# Mutating a minibinder against a pentapeptide repeat protein

A phenylalanine on a helix, with a tyrosine beside it, marks this site on a pentapeptide repeat-containing protein from Gammaproteobacteria. The 67-residue starting binder rests its first helix there and pairs its second strand with a target strand. All structures and binding outcomes here are predictions from modelling, not measurements.

Target: MNSADLSKILEEHKVWITSMRESGSRANLRGANLRDADLCGANLCGANLRGANLRDANLRDADLCDADLRDADLCDADLCDANLRGSDLCGANLCGANLRGADLRDADLCDANLRDADLCDADLCDANLRDADLCGANLCGADLCGANLCGANLRGANLRDANLRGANLRDANLRDANLRDANLCGANLRDADLRGADLPDLTFVILGEKYFISITNGEYVRAGCQNHTVEEWRKYSKQEIAEMDGRKALKFYPRLLDIIDFYIGKGERPDWLTSKEYADEVTE

Starting binder: ESIVVEVLERLRAAGLRPIEPPEIEPASNQVRLRYRNPEGNEVEIIMGSREVKDNEDDIRAVDALFR

In silico complex, binder last:
Amino acid sequence: MNSADLSKILEEHKVWITSMRESGSRANLRGANLRDADLCGANLCGANLRGANLRDANLRDADLCDADLRDADLCDADLCDANLRGSDLCGANLCGANLRGADLRDADLCDANLRDADLCDADLCDANLRDADLCGANLCGADLCGANLCGANLRGANLRDANLRGANLRDANLRDANLRDANLCGANLRDADLRGADLPDLTFVILGEKYFISITNGEYVRAGCQNHTVEEWRKYSKQEIAEMDGRKALKFYPRLLDIIDFYIGKGERPDWLTSKEYADEVTE
Amino acid sequence: ESIVVEVLERLRAAGLRPIEPPEIEPASNQVRLRYRNPEGNEVEIIMGSREVKDNEDDIRAVDALFR
């Protein structure tokens, strides 16, 4: 694509944005050859870039909010500090891309290739990274709070100092990942491959109990579908525990408190655990 | 003392012993240990030592606990 055609498309797109989509025309760059393009600071908010070739493009500080980037080739692109909030990057190739400091909040990166990408200090809060390939990616200091990483490949990824609070890491490959000083509070680690991972302090994954159990950063305890703080677990009423999974939950609850005590340290227990009514209900 | 050693001492004090010696990864802070819980179920714990450079001290402390 020549620079005059691109400039015309971008000017009409600017009108489309500033008119709140009432006039001008949305940039149609579907399948466009933008290899090596200089798009630094470009306003591409809401643009159609589906399947575009953006290899080695300069997109530093670009606004790609809500852009359609499905299946785009962004290999080795420079997206440092780009706004990708709410963008659709499903199936995109971001291999080796520079995404340092990028805003990827609410972005859809399902099935994206992020191998060896640099996401240091990127904001990925609530992003969808389901089945994404992040092998060898640098996520140091990234914010992944609430992100969906179900089935993601994080083999050898650098997650040092990352915020993974509440992230879904179910079925993720974390083999050889660096999770030192990461915040895993409340993250879901069920069925994750943790072989060789460097784990943050007070983080325990416990396999073979009646429920899947994890303790993250000494603060949250997951038991099956239930994810609560250590403090909350120690204060539940009999009825609250029964509402979780009936008699099975009531019967397991003292064992769960034993598990918490073993790994975190002793704390108080509900008085009703010593009652005859409780003992009669769980004996058999 | 590392959290690994504290956990092992608590298990020992409860009369619970690992089924096999703990696996300590040389290049990471990861420890894997397996024990039989009071109900007879085989349980595996994945946890970290504090620092990779402390792995040799943790190995020696673990060995001392299981002699």
């Amino acid at each position: 694509m020549n620079s005059a055609d691109l400039s015309k498309i971008l000017e009409e797109h600017k009108v489309w944005i500033t008119s709140m989509r009432e006039s001008g025309s949305r940039a149609n760059l579907r399948g466009a050859n933008l290899r090596d393009a200089d798009l630094c600071g470009a306003n591409l908010c809401g643009a159609n870039l589906r399947g575009a070739n953006l290899r080695d493009a300069n997109l530093r500080d670009a606004d790609l909010c809500d852009a359609d980037l499905r299946d785009a080739d962004l290999c080795d692109a420079d997206l440092c500090d780009a706004n990708l909030r709410g963008s659709d990057l499903c199936g995109a190739n971001l291999c080796g891309a520079n995404l340092r400091g990028a805003d990827l909040r609410d972005a859809d990166l399902c099935d994206a290739n992020l191998r060896d990408a640099d996401l240091c200090d990127a904001d990925l809060c609530d992003a969808n990274l389901r089945d994404a390939d992040l092998c060898g990616a640098n996520l140091c200091g990234a914010d992944l709070c609430g992100a969906n990483l179900c089935g993601a490949n994080l083999r050898g990824a650098n997650l040092r100092d990352a915020n993974l609070r509440g992230a879904n890491l179910r079925d993720a490959n974390l083999r050889d990942a660096n999770l030192r000083d990461a915040n895993l509070c409340g993250a879901n680690l069920r069925d994750a491959d943790l072989r060789g991972a460097d784990l943050p302090d007070l983080t325990f994954v416990i396999l073979g109990e009646k429920y899947f159990i994890s303790i993250t950063n000494g603060e949250y305890v997951r038991a099956g579908c239930q994810n609560h703080t250590v403090e909350e677990w120690r204060k539940y009423s009999k009825q609250e525990i029964a509402e979780m999974d009936g008699r099975k939950a009531l019967k397991f609850y003292p064992r769960l408190l034993d598990i918490i005590d073993f790994y975190i340290g002793k704390g108080e227990r509900p008085d009703w655990l010593t009652s005859k009514e409780y003992a009669d209900e769980v004996t058999e | 003392e590392s959290i690994v050693v504290e956990v092992l001492e608590r298990l020992r004090a409860a009369g619970l012993r690992p089924i096999e010696p703990p696996e300590i990864e040389p290049a990471s802070n990861q420890v894997r240990l397996r024990y039989r819980n009071p109900e007879g179920n085989e349980v595996e714990i994945i946890m970290g030592s504090r620092e990779v450079k402390d792995n040799e001290d943790d190995i020696r402390a673990v060995d001392a606990l299981f002699r």

Residues numbered up to 67 are the binder's, and those from 180 upward are the target's. Each candidate carries one mutation and is compared with the reference, the best design so far.

## 1. Glutamate 51 to aspartate

Glu51, in a loop, grazes the target's Arg180. With this mutation, the complex is predicted to hold about as before. Asp51 has no steady contact, and binder Arg50 now lies near the like-charged Arg180. The lost touch probably matters little, and the reference stays.

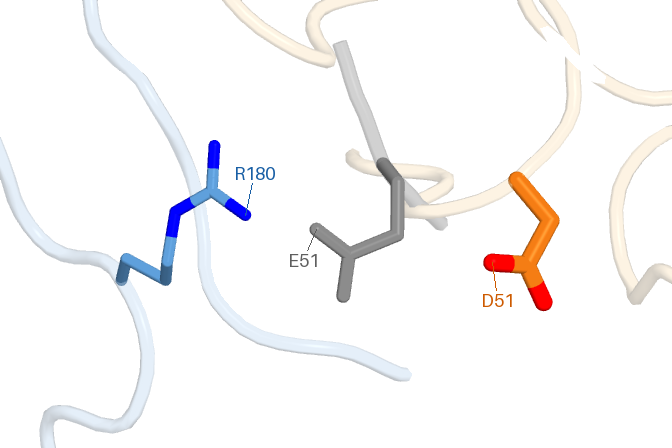
Glutamate 51 to aspartate near Arg180, with the old side chain gray, the new one orange and the target blue. Each close-up shows one of several predicted models, with close polar atoms joined by dashes; some don't hold up in repeat predictions, and the text doesn't count them.

## 2. Glutamate 39 to aspartate

Glu39, another loop residue, brushes the target's Lys210. Against the target, this variant shows a predicted gain in affinity. Asp39 makes no lasting contact, so the interface offers no clear explanation. This candidate becomes the reference.

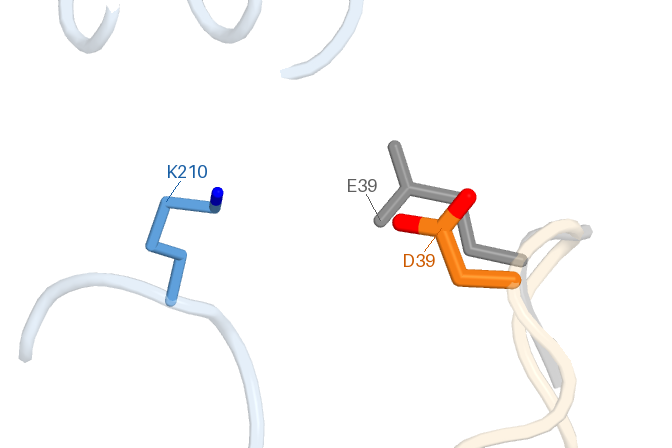
Glutamate 39 to aspartate, with target Lys210.

## 3. Arginine 50 to lysine

Loop residue Arg50 sits close to the target's Arg180. The mutation seems binding-neutral in the model. Lys50 lightly touches Arg180 and Asp201, while binder Asn29 now hydrogen-bonds to Asp198 through its backbone. Keeping the positive charge may explain the similar result. Arginine stays.

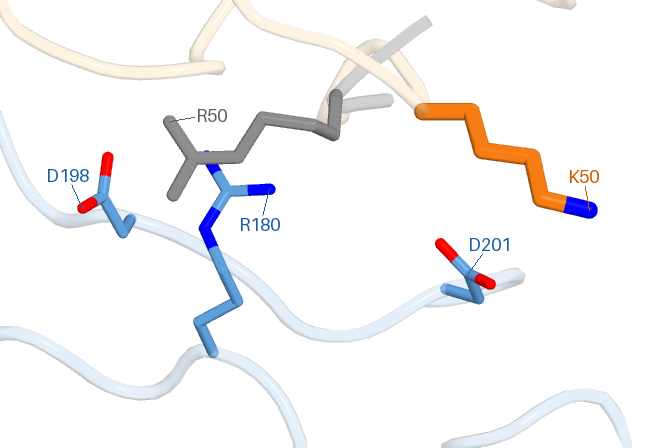
Arginine 50 to lysine, with target Arg180, Asp198 and Asp201.

## 4. Leucine 16 to isoleucine

Leu16 lies in a loop against the target's Phe262. After the swap, the modelled complex is about as strong. Ile16 also meets the ring, suggesting that either aliphatic shape serves. The reference is unchanged.

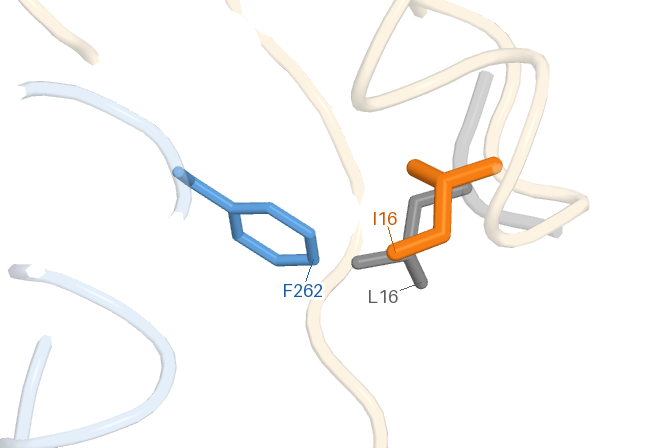
Leucine 16 to isoleucine, with target Phe262.

## 5. Proline 38 to alanine

Pro38 just reaches the target's Arg255 from a loop. This variant comes out with a computed loss in affinity. Ala38 loses that touch, and the loop may also miss the rigidity of proline's ring. Proline stays.

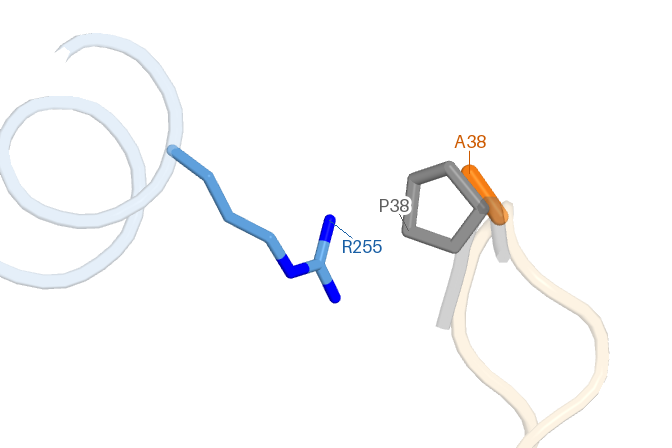
Proline 38 to alanine, with target Arg255.

## 6. Serine 49 to aspartate

Ser49, in the loop after the second strand, skims the target's Asp201. The mutation seems to help predicted binding. Asp49 has no steady target contact, and binder Asn29 switches to a backbone hydrogen bond with Asp198. That switch also appears in neutral candidate 3, so the cause is unclear. Asp49 joins Asp39 in the reference.

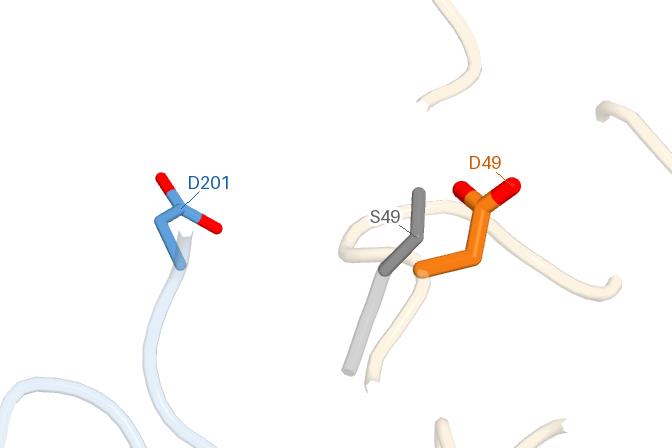
Serine 49 to aspartate, with target Asp201.

## 7. Leucine 16 to phenylalanine

In the current reference, Leu16 has no steady target contact. With phenylalanine here, the complex is predicted to strengthen. Phe16 makes no such contact either, but binder Pro38 now settles against Arg255. The larger ring may act indirectly, by adjusting the binder's own packing. Phe16 is carried forward.

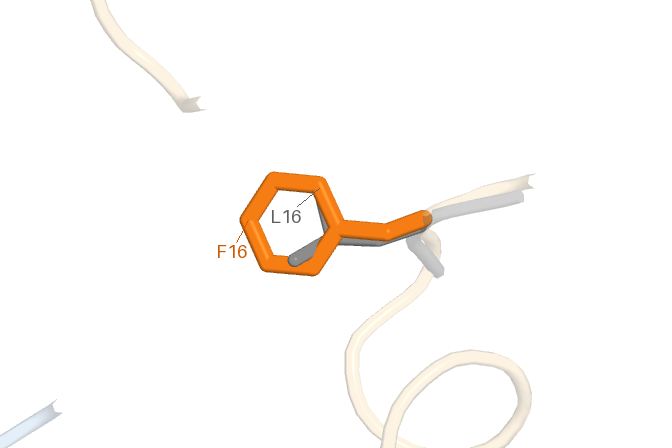
Leucine 16 to phenylalanine, with no target residue close enough to draw.

## 8. Asparagine 29 to glutamine

Loop residue Asn29 nestles against the target's Arg180 and Asp198, hydrogen-bonding to Asp198 and the backbone of Leu199. The variant shows a modelled drop in affinity. Gln29 only grazes Arg180, and binder Arg50 loses its backbone bond to that residue. The extra methylene probably carries the amide out of position. Asparagine stays.

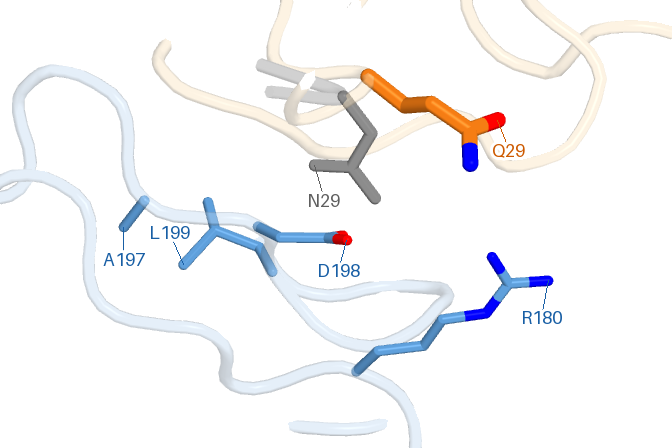
Asparagine 29 to glutamine, with target Arg180, Ala197, Asp198 and Leu199.

## 9. Asparagine 37 to serine

Asn37, on the first strand, hydrogen-bonds to the target's Glu209. Serine seems to hurt predicted binding badly. Ser37 holds no contact, binder Tyr35 and Pro38 let go of Arg255, and Val43 leaves Glu209. A new salt bridge from binder Glu23 to Arg195 does not compensate. Serine is probably too short to anchor this region, and it is dropped.

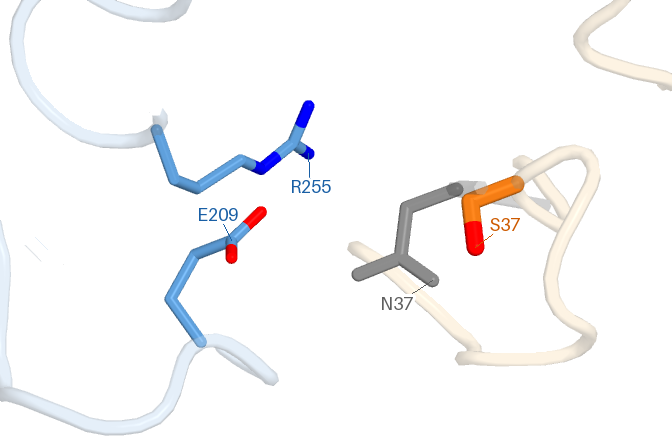
Asparagine 37 to serine, with target Glu209 and Arg255.

## 10. Methionine 47 to tryptophan

Met47, on the second strand, lies against the target's Phe204. Owing to this mutation, the modelled complex weakens sharply. Trp47 still meets Phe204, but binder Asn29 loses its hold on Asp198 and Leu199. The bulky indole may push the neighboring loop out of place. The reference stands.

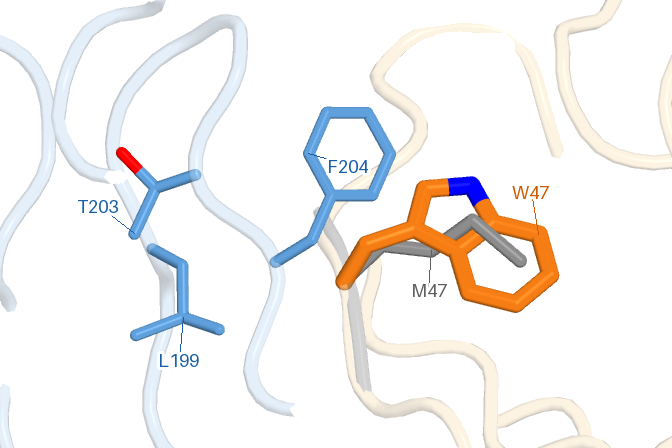
Methionine 47 to tryptophan, with target Leu199, Thr203 and Phe204.

## 11. Methionine 47 to glutamine

Glutamine now replaces the same methionine beside Phe204. The variant shows a large predicted loss in affinity. Gln47 keeps that contact, but binder Ile46 loses its packing with Val205, and Asp39 pairs with Arg255 in place of Tyr35 and Pro38. Although similar in length, a polar amide probably suits this hydrophobic spot poorly. Methionine stays.

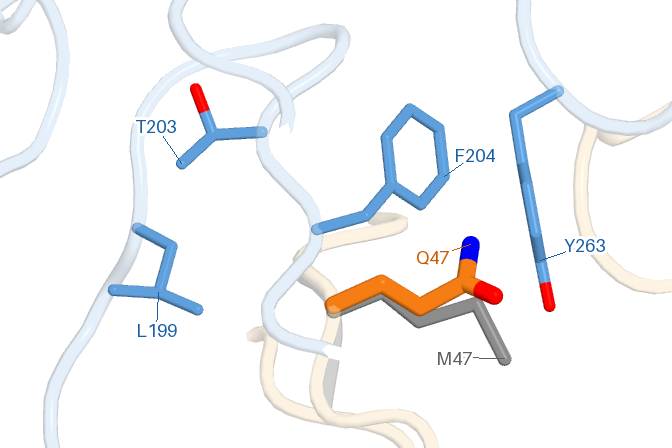
Methionine 47 to glutamine, with target Leu199, Thr203, Phe204 and Tyr263.

## 12. Glutamine 30 to isoleucine

Gln30, on the first strand, hydrogen-bonds to the target backbone at Leu194 and Ala197. The mutation seems to hurt binding in the model. Ile30 leans on Ala197 and Leu199, but its side chain cannot hydrogen-bond. Hydrophobic contact appears to be an incomplete substitute, and glutamine stays.

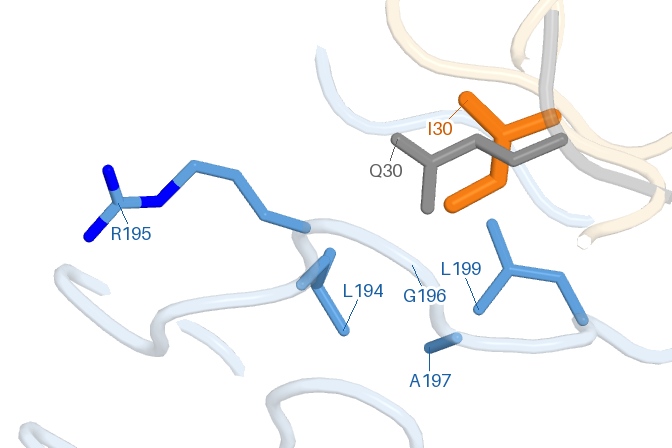
Glutamine 30 to isoleucine, with the target loop around Leu194, Ala197 and Leu199.

## 13. Arginine 10 to glutamate

Arg10, on the first helix, lies along the target's Phe262 and hydrogen-bonds to the backbone of Phe262 and Tyr263. With the charge reversed, the complex is predicted to weaken greatly. Glu10 scarcely reaches Phe262. Arginine likely donates to carbonyls at the end of the target helix, which a carboxylate cannot do, and nearby Asp261 may repel glutamate. Arginine stays.

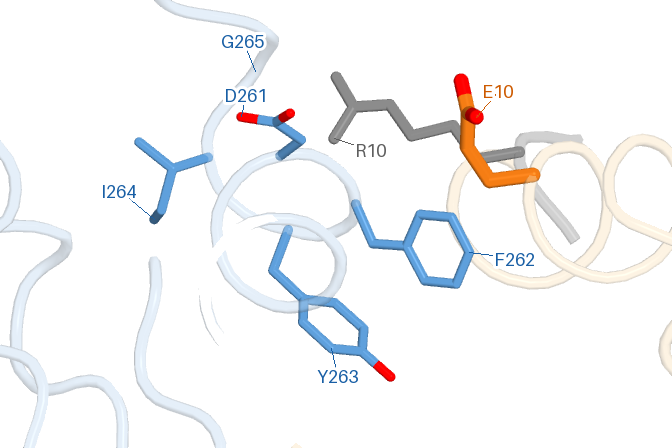
Arginine 10 to glutamate, with target Asp261, Phe262 and Tyr263.

## 14. Methionine 47 to leucine

Leucine takes the place of the methionine touching Phe204. This variant has a computed loss in affinity, milder than with tryptophan or glutamine. Leu47 still meets Phe204, but the bonds from binder Tyr35 to Arg255 and Arg50 to Arg180 disappear. Hydrophobicity alone seems insufficient, and methionine's slim, flexible chain may fit best. The reference holds.

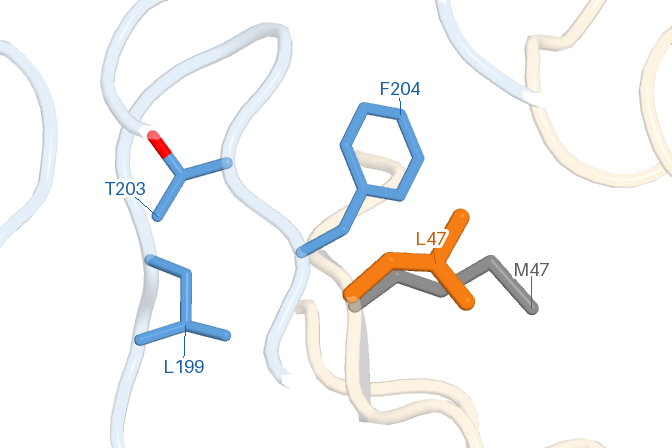
Methionine 47 to leucine, with target Leu199, Thr203 and Phe204.

## 15. Arginine 32 to tyrosine

Arg32, on the first strand, sits near the like-charged target Arg195. Tyrosine seems to hurt modelled binding. Tyr32 removes the charge pairing and hydrogen-bonds to the Gly196 backbone, while binder Ile46 loses its packing with Val205. These contacts do not clearly explain the decline. Arginine stays.

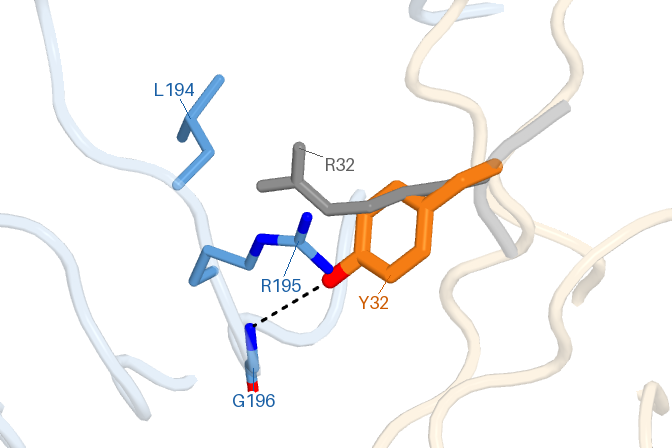
Arginine 32 to tyrosine, with target Leu194, Arg195 and Gly196.

## 16. Glutamine 30 to serine

Serine replaces the glutamine that bridges the target's Leu194 and Ala197. As a result, the predicted complex becomes much weaker. Ser30 bonds only to Ala197, and binder contacts with Arg255 and Glu209 are lost farther off. Serine probably fares worse than isoleucine because it offers neither glutamine's reach nor compensating bulk. The reference is kept.

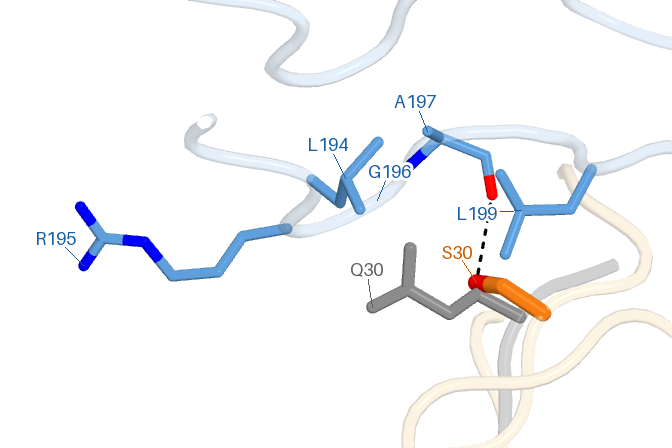
Glutamine 30 to serine, with the target loop around Leu194 and Ala197.

## 17. Valine 43 to alanine

Val43, on the second strand, presses against the target's Glu209. The variant shows a steep fall in predicted affinity. Ala43 only brushes Leu207, Gly208 and Glu209, and binder Ile46 loses its packing with Val205. Valine's branched side chain likely fills this space and steadies the paired strand. Valine stays.

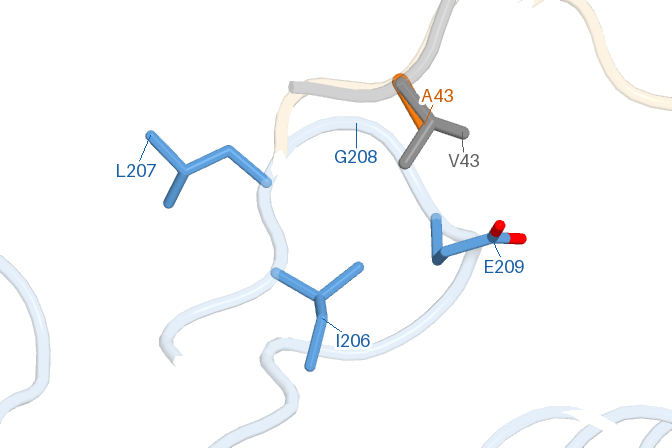
Valine 43 to alanine, with target Ile206, Leu207, Gly208 and Glu209.

## The best design

Candidate 7 is best overall, and its predicted binding is far better than the start's, with a confidently modelled interface. It combines glutamate 39 to aspartate, serine 49 to aspartate and leucine 16 to phenylalanine.

Final binder: ESIVVEVLERLRAAGFRPIEPPEIEPASNQVRLRYRNPDGNEVEIIMGDREVKDNEDDIRAVDALFR

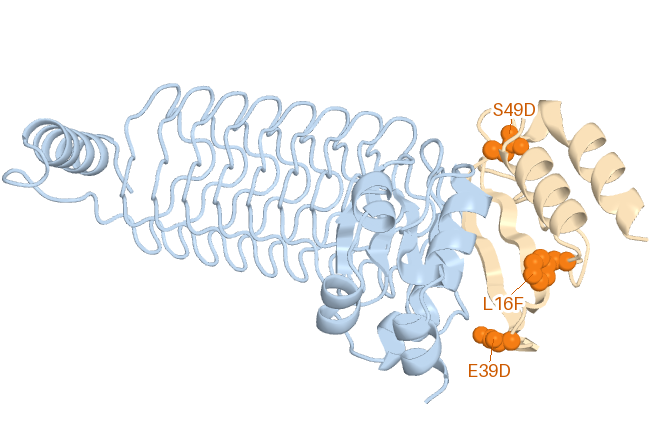
The final complex, with the target pale blue, the binder pale orange and the mutated side chains as orange spheres.

## What this target wants

The predictions favor a binder strand whose backbone pairs with the target's Val205 and Leu207, here through Ile46 and Glu44. Hydrophobic side chains cover the nearby aromatics: Ile3 and a flexible Met47 at Phe204, and Val7, Leu11 and Ile45 at Phe262 and Tyr263.

Around that core, they favor polar side chains of the right length. Arg10 reaches the target helix backbone, Asn29 and Gln30 hold the loop from Leu194 to Leu199, and Asn37 bonds to Glu209. Val43 adds bulk beside Glu209, while Tyr35 and Pro38 meet Arg255.

The models disfavor a negative charge at binder position 10, smaller side chains at 30, 37, 38 or 43, a longer amide at 29, isoleucine at 30, tyrosine at 32, and bulky, polar or branched replacements at 47. The predicted gains come from loop positions 16, 39 and 49, where the new residues make no steady target contact, so they favor preserving the central contacts and exploring the loops around them.